The target is a DUF385 domain-containing protein from Actinomycetes, possibly a single domain of it.

Target sequence: MGTETKPAGRPAGRAQKLRVQGLVNAISRAALSTPGVAKGIGQNLILLYVYGRKSGKRYAIPIAYMAHDGKILIGTQFGWSRNLRTGDPIQVRYKGKLRSADVEVVTDPDRVAELYTVMCRKNHAFANFHAIGFDSSGEPDADAVRAAVEQGARAILLTPQVG

Starting minibinder: MSLESPENMEEYTKYLLKKAIEASPEEFAEGLKKILESGLSEEETAKKIKELSMMAVMKYGQEEAEKNN

Structure prediction before any mutation:
Amino acid sequence: MGTETKPAGRPAGRAQKLRVQGLVNAISRAALSTPGVAKGIGQNLILLYVYGRKSGKRYAIPIAYMAHDGKILIGTQFGWSRNLRTGDPIQVRYKGKLRSADVEVVTDPDRVAELYTVMCRKNHAFANFHAIGFDSSGEPDADAVRAAVEQGARAILLTPQVG
Amino acid sequence: MSLESPENMEEYTKYLLKKAIEASPEEFAEGLKKILESGLSEEETAKKIKELSMMAVMKYGQEEAEKNN
């Protein structure tokens, strides 16, 4: 024991921290070296600029989006979405450009469920993010969609203002 | 963080991915292991790693906003 604690790993916390940092670096390098990861992530996320209700600070929130009926559709179960209000525009960074966008927060639970079903059909990664599986016919699991709605899932429609 | 965001979305997402992995390295590694053990083609493997990475970025960014609401 004493002999093993005196070699290069003598400060155990430092040696463990360096091994964790090495693991993080290796994992990050593996993911970022995968063809299309960094570019694909940057092209498939929108940034929403939302102000914290208590802090007043502006946050850039990365979230997946999709086109729906001429609008930008997003879904989240996180509470930051409660800082959005229908009729109060926000700033977004959409396809690299900073834009104002009109906001509609969908409140009717049946409509939220319908939109989540649409989002899951269009984007299986979205379904995975929200823990929504697919049934034997390949459709989003209706019970899982309803569960997400009951747990506070929100759907938001954004309309970039004409520029 | 928000005011320090790079103009290039690709560079910003690389930063967020590194931060997300740093916050939960074992979780990301487990997801990566499951993908690599799935016997997928190289193309499908790359697609799944992209999806895992997007999920990590979104989770980290939204959790940070939640903590500082």

All structures and binding effects here are computed, and only experiments could confirm them.

## Design 1: positions 58 and 69

Does changing the starting binder's Met58 to Val and Asn69 to Thr weaken its interaction with the target?

Result: No, the predicted interaction is essentially unaffected. Met58 lies against target Leu45, Ile63, Ala64 and Phe129, while the shorter Val reaches only Phe129. At the binder's tip, Thr69 exchanges hydrogen bonds to the target's Arg53 loop and Asn83 for contact with target Trp80. New contacts from binder Lys59 and Ala65 may offset these losses. The starting design remains the parent, meaning the best so far, on which the next design is built.

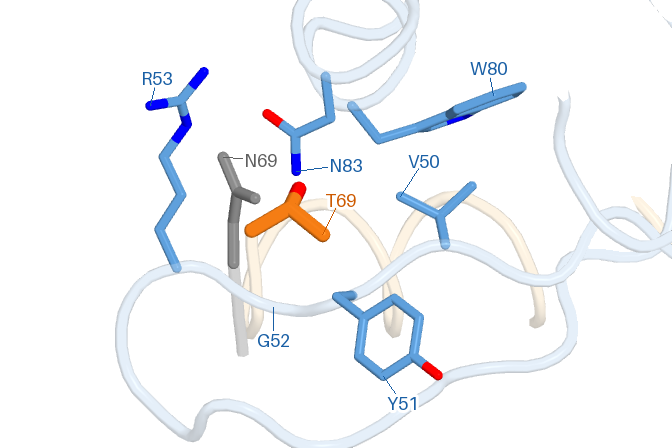
Asn69 to Thr near target Arg53, Trp80 and Asn83, with the old side chain gray, the new one orange and target residues blue. Throughout, dashed lines are the polar contacts of just the one model drawn; only those that persist from model to model count as bonds in the text.

## Design 2: positions 46 and 62

How is the thermodynamic favourability of binding affected by changing Ala46 to Leu and Gln62 to Phe?

Result: It is predicted to go down. In the binder's third helix, Gln62 hydrogen-bonds to target Thr76, Trp80 and the Pro62 backbone. Phe touches more hydrophobic residues but cannot make those bonds, which plausibly explains the loss. Leu46, like Ala, only grazes the target. Neither replacement is kept.

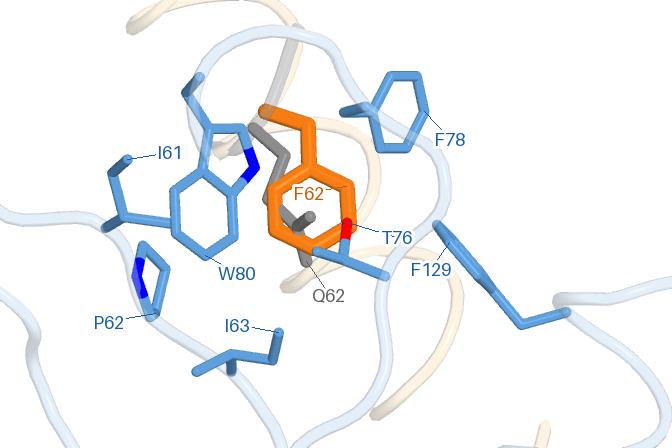
Gln62 to Phe among target Pro62, Thr76, Phe78 and Trp80.

## Design 3: positions 55 and 57

Would you expect changing Met55 to Val and Val57 to Ser to push the binder's affinity up or down?

Result: Down, and sharply, in the prediction. In the parent's third helix, Met55 rests on target Asn128 and Phe129, and Val57 on target Pro62. Shortening one and making the other polar probably removes hydrophobic support, but the model finds no reliable placement for this binder, so its contacts are unknown. The parent stands.

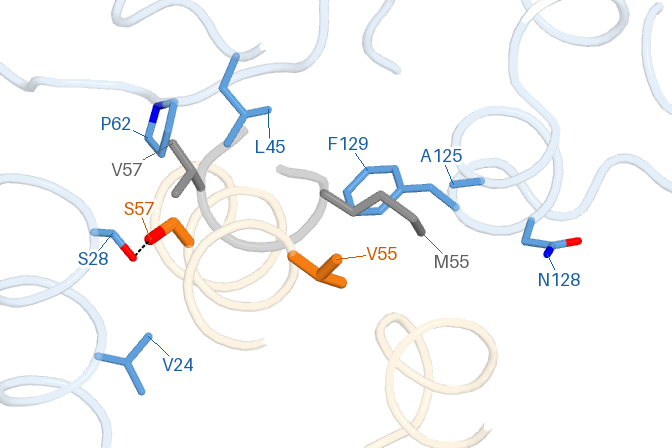
Val57 to Ser and Met55 to Val, with target Pro62, Asn128 and Phe129.

## Design 4: positions 66 and 68

What is the call on Glu66 to Met with Asn68 to Thr: keep, cut, or indifferent?

Result: Indifferent; predicted binding is flat. Near the end of the third helix, Met66 gives up Glu's hydrogen bonds to the backbone of target Gly79 and Trp80 but lies against both. Thr68 keeps a backbone bond to target Ser55 and loses target Tyr59. This end of the binder seems able to trade some polar contacts for packing. The parent is unchanged.

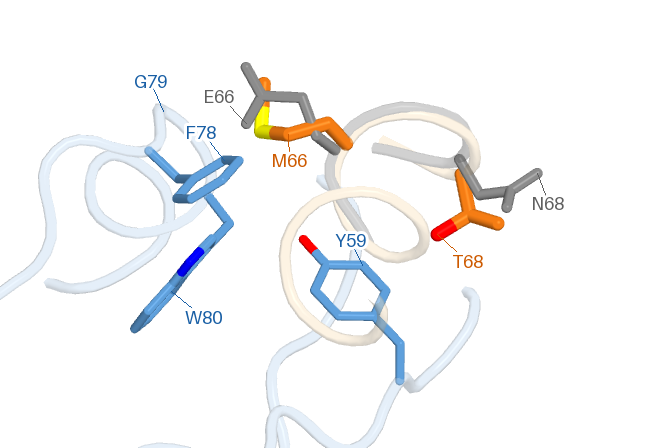
Glu66 to Met and Asn68 to Thr beside target Tyr59, Phe78, Gly79 and Trp80.

## Design 5: positions 53 and 69

Does changing Ser53 to Met and Asn69 to Asp weaken the interaction?

Result: No, the modelled interaction tightens. Binder Ser53, in the third helix, scarcely reaches the target, whereas Met settles against target Ala31 and Ile41, a hydrophobic patch that suits a long nonpolar chain. Asp69 keeps hydrogen bonds to target Asn83 and the Arg53 backbone, though the backbone-to-backbone bonds disappear. Binder Tyr12 also gains a bond to the target's Ala60 backbone. Neither replacement can take sole credit, and both pass into the new parent.

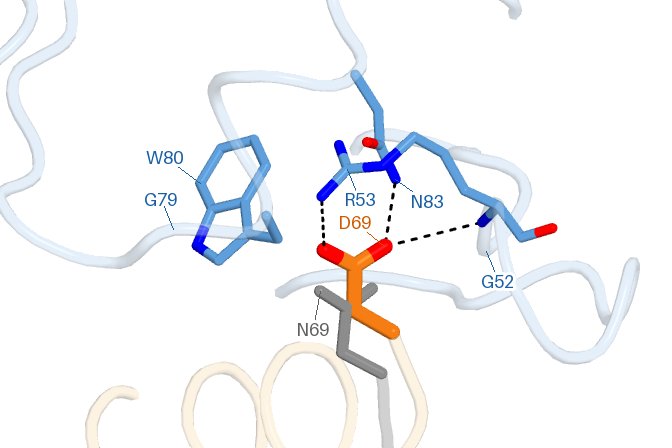
Asn69 to Asp near target Gly52, Arg53 and Asn83.

## Design 6: positions 17 and 50

What happens to the favourability of binding on changing Leu17 to Ile and Lys50 to Gly?

Result: It goes down in the model. Ile17, in the first helix, still meets target Leu32 as Leu does. Gly50, however, all but loses the contact Lys makes with target Ile41, and glycine tends to destabilise helices, making it the likelier cause. Both replacements are dropped.

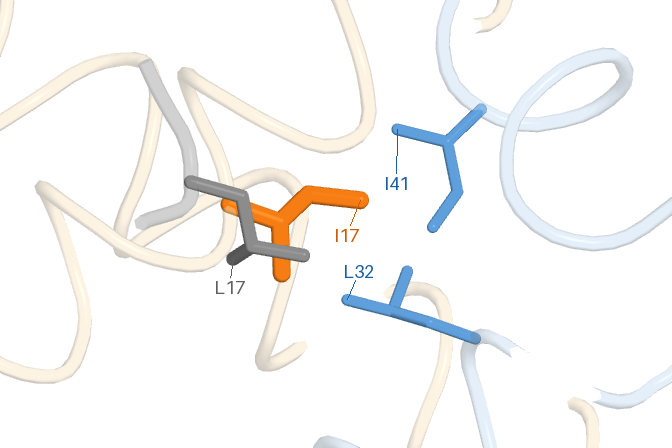
Leu17 to Ile, with target Leu32 and Ile41.

## Design 7: positions 62 and 68

Does changing Gln62 to Ile and Asn68 to Gln push affinity up or down?

Result: Down, by prediction. Ile62 still sits against target Ile61, Phe78 and Trp80 but forms none of Gln's hydrogen bonds. Gln68 swaps contact with target Tyr59 for a bond to target Lys57. As with Phe62, hydrophobic contact seems a poor substitute for Gln's amide, though position 68 may contribute. The parent stands.

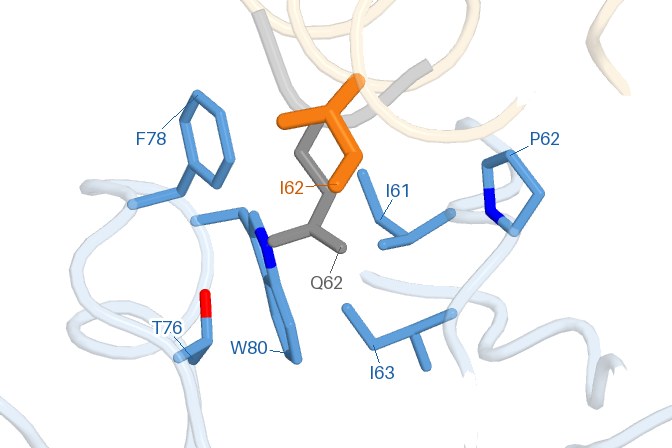
Gln62 to Ile among target Ile61, Thr76, Phe78 and Trp80.

## Design 8: positions 18 and 29

Keep, cut, or indifferent: Lys18 to Arg with Ala29 to Glu?

Result: Indifferent; computed binding is about level. Arg18 preserves both the positive charge and the contact with target Leu32. In the second helix, Glu29 reaches target Val24, which Ala only brushes, but makes no hydrogen bond to the target. Neither is carried forward.

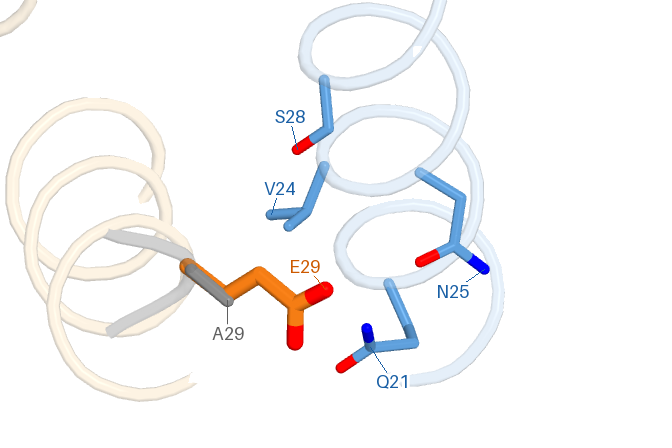
Ala29 to Glu near target Gln21, Val24 and Ser28.

## Design 9: positions 28 and 58

Is the interaction weakened by changing Phe28 to Tyr and Met58 to Leu?

Result: Yes, it is predicted to weaken. Tyr28 adds contact with target Val24 and a hydrogen bond to target Ser28, which Phe hardly touches. Leu58 retains most of Met's partners, exchanging target Ala64 for Pro62. These contacts do not explain the decline, especially as the smaller Val58 is tolerated in design 1. The parent stays.

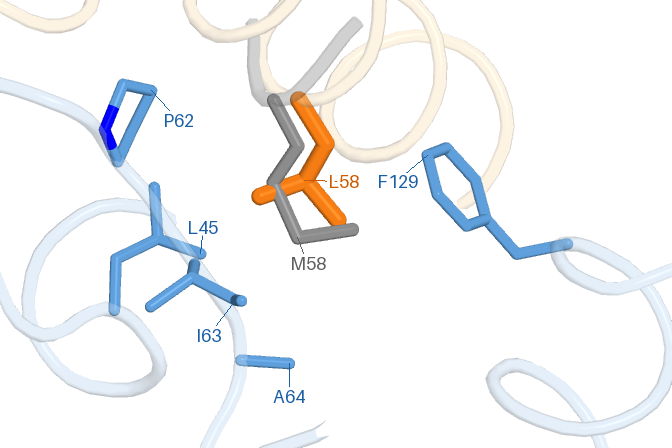
Met58 to Leu among target Leu45, Pro62, Ile63, Ala64 and Phe129.

## Design 10: positions 12 and 53

How does the favourability of binding respond to Tyr12 to Phe and Met53 to Pro?

Result: The computed favourability falls. Lacking the hydroxyl, Phe12 in the first helix keeps target Leu47 but loses both the contact and the backbone bond with target Ala60. Pro53 abandons target Ala31, only skims target Ile41 and may distort the third helix. Either could be responsible, and neither is kept.

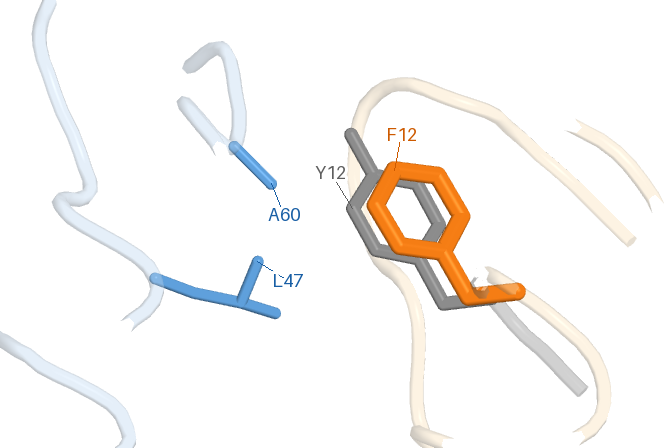
Tyr12 to Phe beside target Leu47 and Ala60.

## Design 11: positions 12 and 57

Which way do Tyr12 to Asn and Val57 to Trp push affinity, up or down?

Result: Far down, according to the model. The small, polar Asn12 leaves target Leu47 and Ala60 and touches target Gly96 instead. Trp57 adds target Leu45 to Val's contact with target Pro62, but the binder shifts and its Met9 loses target Leu45 and Leu47. A lost aromatic anchor and an oversized ring could both contribute. The parent stands.

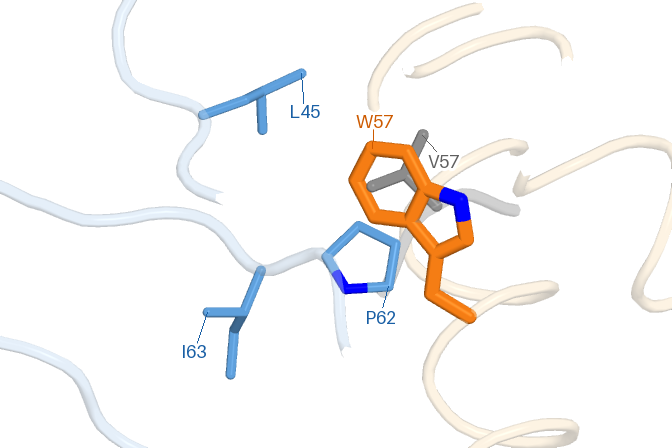
Val57 to Trp near target Leu45, Pro62 and Ile63, with the old binder laid onto the new pose.

## Design 12: positions 12 and 16

What is the verdict on Tyr12 to Phe with Leu16 to Ala: keep, cut, or indifferent?

Result: Cut; predicted binding worsens. Phe12 again loses target Ala60, although it now touches target Pro62. One helical turn away, Ala16 appears too short to hold Leu's contact with that proline. Both changes plausibly loosen the first helix's hold on the target.

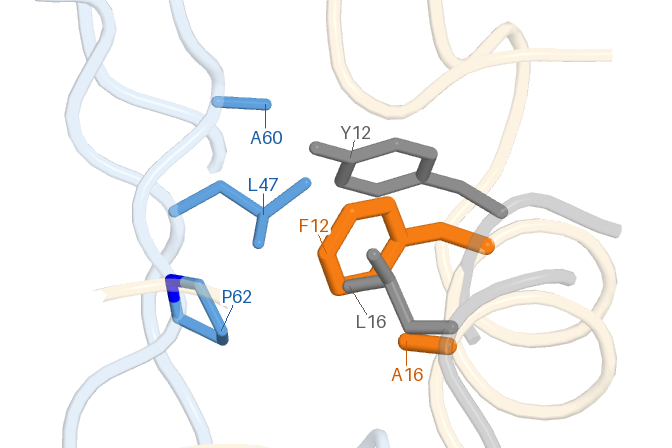
Tyr12 to Phe and Leu16 to Ala, with target Leu47, Ala60 and Pro62.

## Design 13: positions 17 and 51

Do Leu17 to Arg and Glu51 to Asp weaken the interaction?

Result: Yes, the modelled interaction weakens greatly. Arg17 keeps target Leu32 and adds target Ala38, but brings a charge to a nonpolar surface. The shorter Asp51 loses Glu's contact with target Ala125. The binder shifts, pulling its Met9 off target Gly42, Leu45 and Leu47. The charge is a plausible but unproven cause, and both replacements are dropped.

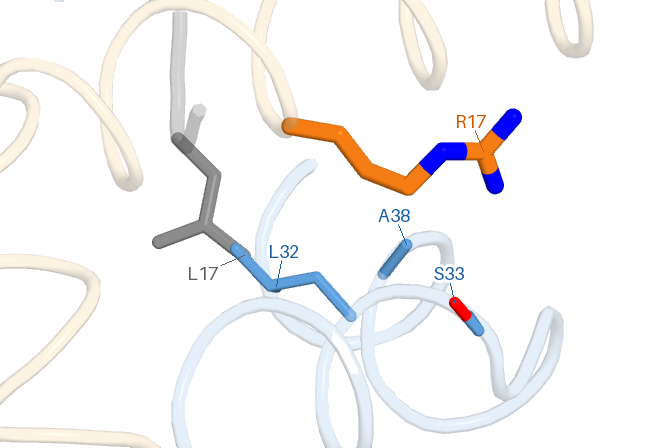
Leu17 to Arg near target Leu32, Ser33 and Ala38, with the old binder laid onto the new pose.

## Design 14: positions 5 and 38

How is the favourability of binding affected by Ser5 to Glu and Ser38 to Ala?

Result: It is predicted to be essentially unaffected. Binder position 5, in the opening loop, only brushes target Arg93 with either side chain, so the added negative charge finds no firm partner. Position 38, in the second helix, has no lasting target contact before or after. The parent is retained.

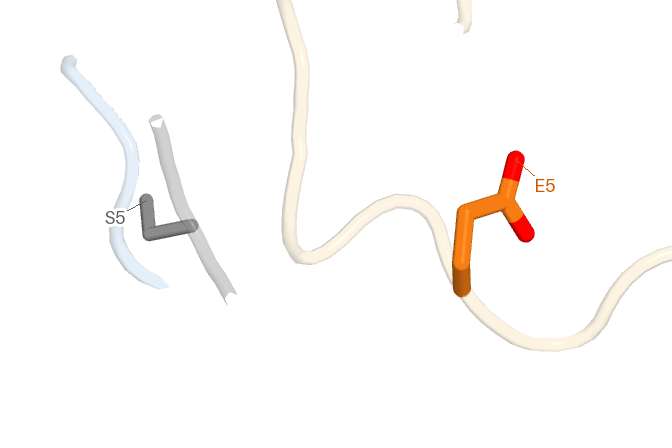
Ser5 to Glu, with the old binder laid onto the new pose and no target residue close enough to draw.

## Design 15: positions 17 and 32

In your view, do Leu17 to Ile and Leu32 to Tyr push affinity up or down?

Result: Neither direction, the model suggests. Ile17 moves from target Leu32 to Ala38, while binder Tyr32 keeps target Ile27 and trades Val24 for Leu23. Both still meet nonpolar partners. Tolerance of Ile17 here points further towards Gly50 as the problem in design 6. Neither replacement is adopted.

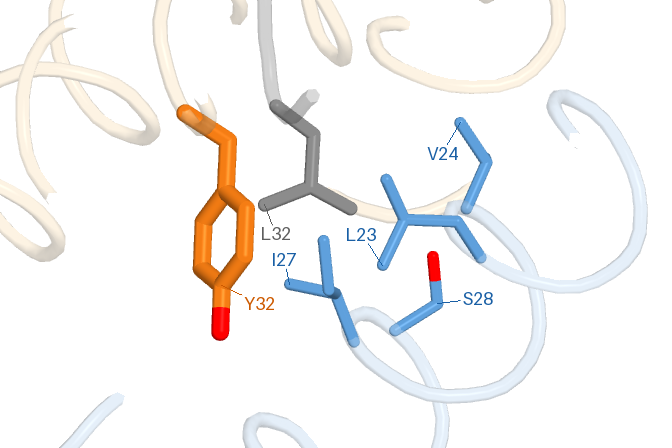
Leu32 to Tyr beside target Leu23, Val24 and Ile27.

## Design 16: positions 14 and 17

Is Lys14 to Arg with Leu17 to Gly a keep, a cut, or indifferent?

Result: Cut; predicted binding is much worse. In the parent, Lys14 only grazes target Leu32 and Ala38, while Leu17 rests on that leucine. The variant has no dependable bound structure, so its contacts cannot be compared. Glycine is the likelier cause, since it removes a hydrophobic side chain and may loosen the first helix.

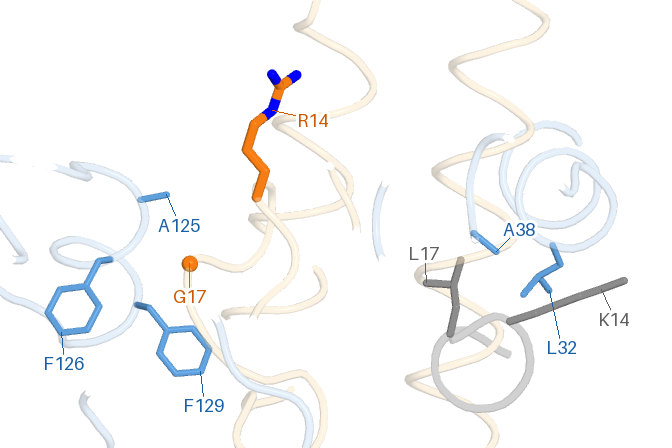
Lys14 to Arg and Leu17 to Gly near target Leu32 and Ala38, with the variant laid onto the earlier design's pose.

## Design 17: positions 65 and 66

Does changing Ala65 to Ile and Glu66 to Asp weaken the interaction?

Result: No, it is predicted to tighten. Ala65 touches target Tyr59 and Ile61, and the larger Ile also reaches target Val50 and Trp80, apparently filling a hydrophobic hollow. In this parent Glu66 contacts only target Phe78, whereas the shorter Asp also hydrogen-bonds to the backbone of target Gly79 and Trp80. Either or both may help, and this design becomes the parent.

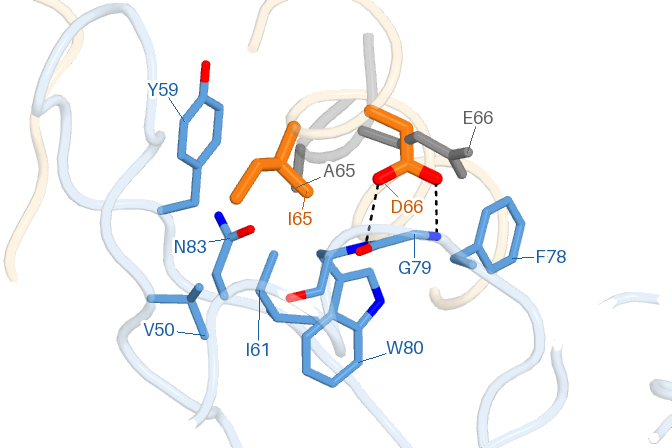
Ala65 to Ile and Glu66 to Asp among target Val50, Tyr59, Ile61, Phe78, Gly79 and Trp80.

## Design 18: positions 12 and 62

What do Tyr12 to Phe and Gln62 to His do to the favourability of binding?

Result: It goes down steeply in the prediction. Phe12 again loses target Ala60. His62 preserves the bond to the target's Pro62 backbone, but not those to target Thr76 and Trp80. Losing hydrogen bonds at two separate sites may account for the size of the drop. The parent stands.

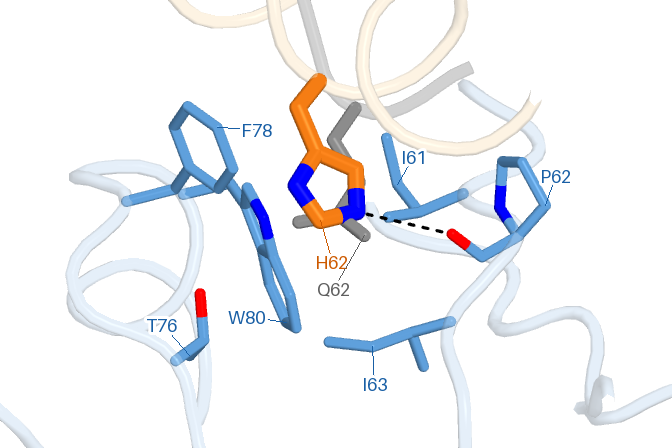
Gln62 to His among target Pro62, Thr76, Phe78 and Trp80.

## What the predictions favor

The best overall is design 17, which carries Ser53 to Met, Ala65 to Ile, Glu66 to Asp and Asn69 to Asp. It has a confidently modelled interface and is predicted to bind better than the start.

Final sequence: MSLESPENMEEYTKYLLKKAIEASPEEFAEGLKKILESGLSEEETAKKIKELMMMAVMKYGQEEIDKND

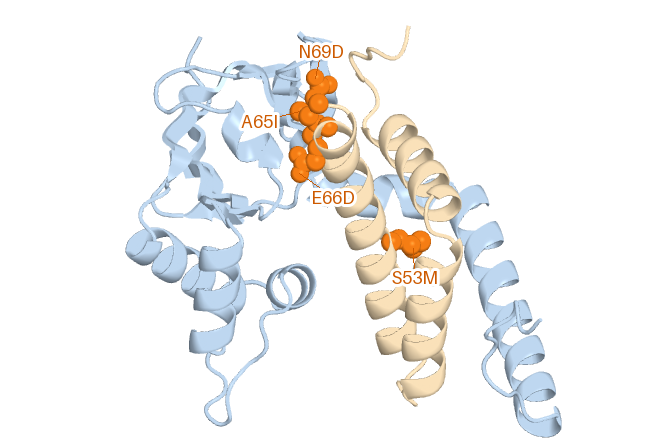
The final complex, with the target pale blue, the binder pale orange and side chains that differ from the start as orange spheres.

The predictions favor a largely hydrophobic interface carried by the binder's first and third helices. In the first, Met9 and Tyr12 cover target Leu47, Leu16 meets target Pro62, and Leu17 meets target Leu32, with Ile tolerated at 17. In the third, Met53 and Met54 lie on target Ile41, Met55 and Met58 on target Phe129, and a compact Val57 on target Pro62. Ile65 supplies nonpolar bulk between target Val50, Tyr59, Ile61 and Trp80.

Well-placed polar groups complete the fit: binder Tyr12 for the target's Ala60 backbone, Gln62 for target Thr76, Trp80 and the Pro62 backbone, Asp66 for the target backbone at Gly79 and Trp80, and Asp69 for the loop around target Ser55. Every design that replaces Tyr12 or Gln62 is predicted to bind worse, while binder positions 5, 18, 29 and 38 appear more forgiving.

Because replacements come in pairs, individual effects remain inferences. With that caution, the predictions favor avoiding glycine or proline within the contacting helices, a charge at binder position 17, a polar or very bulky residue at 57, a shortened side chain at 16, and any exchange of the hydrogen bonds at 12 and 62 for packing alone.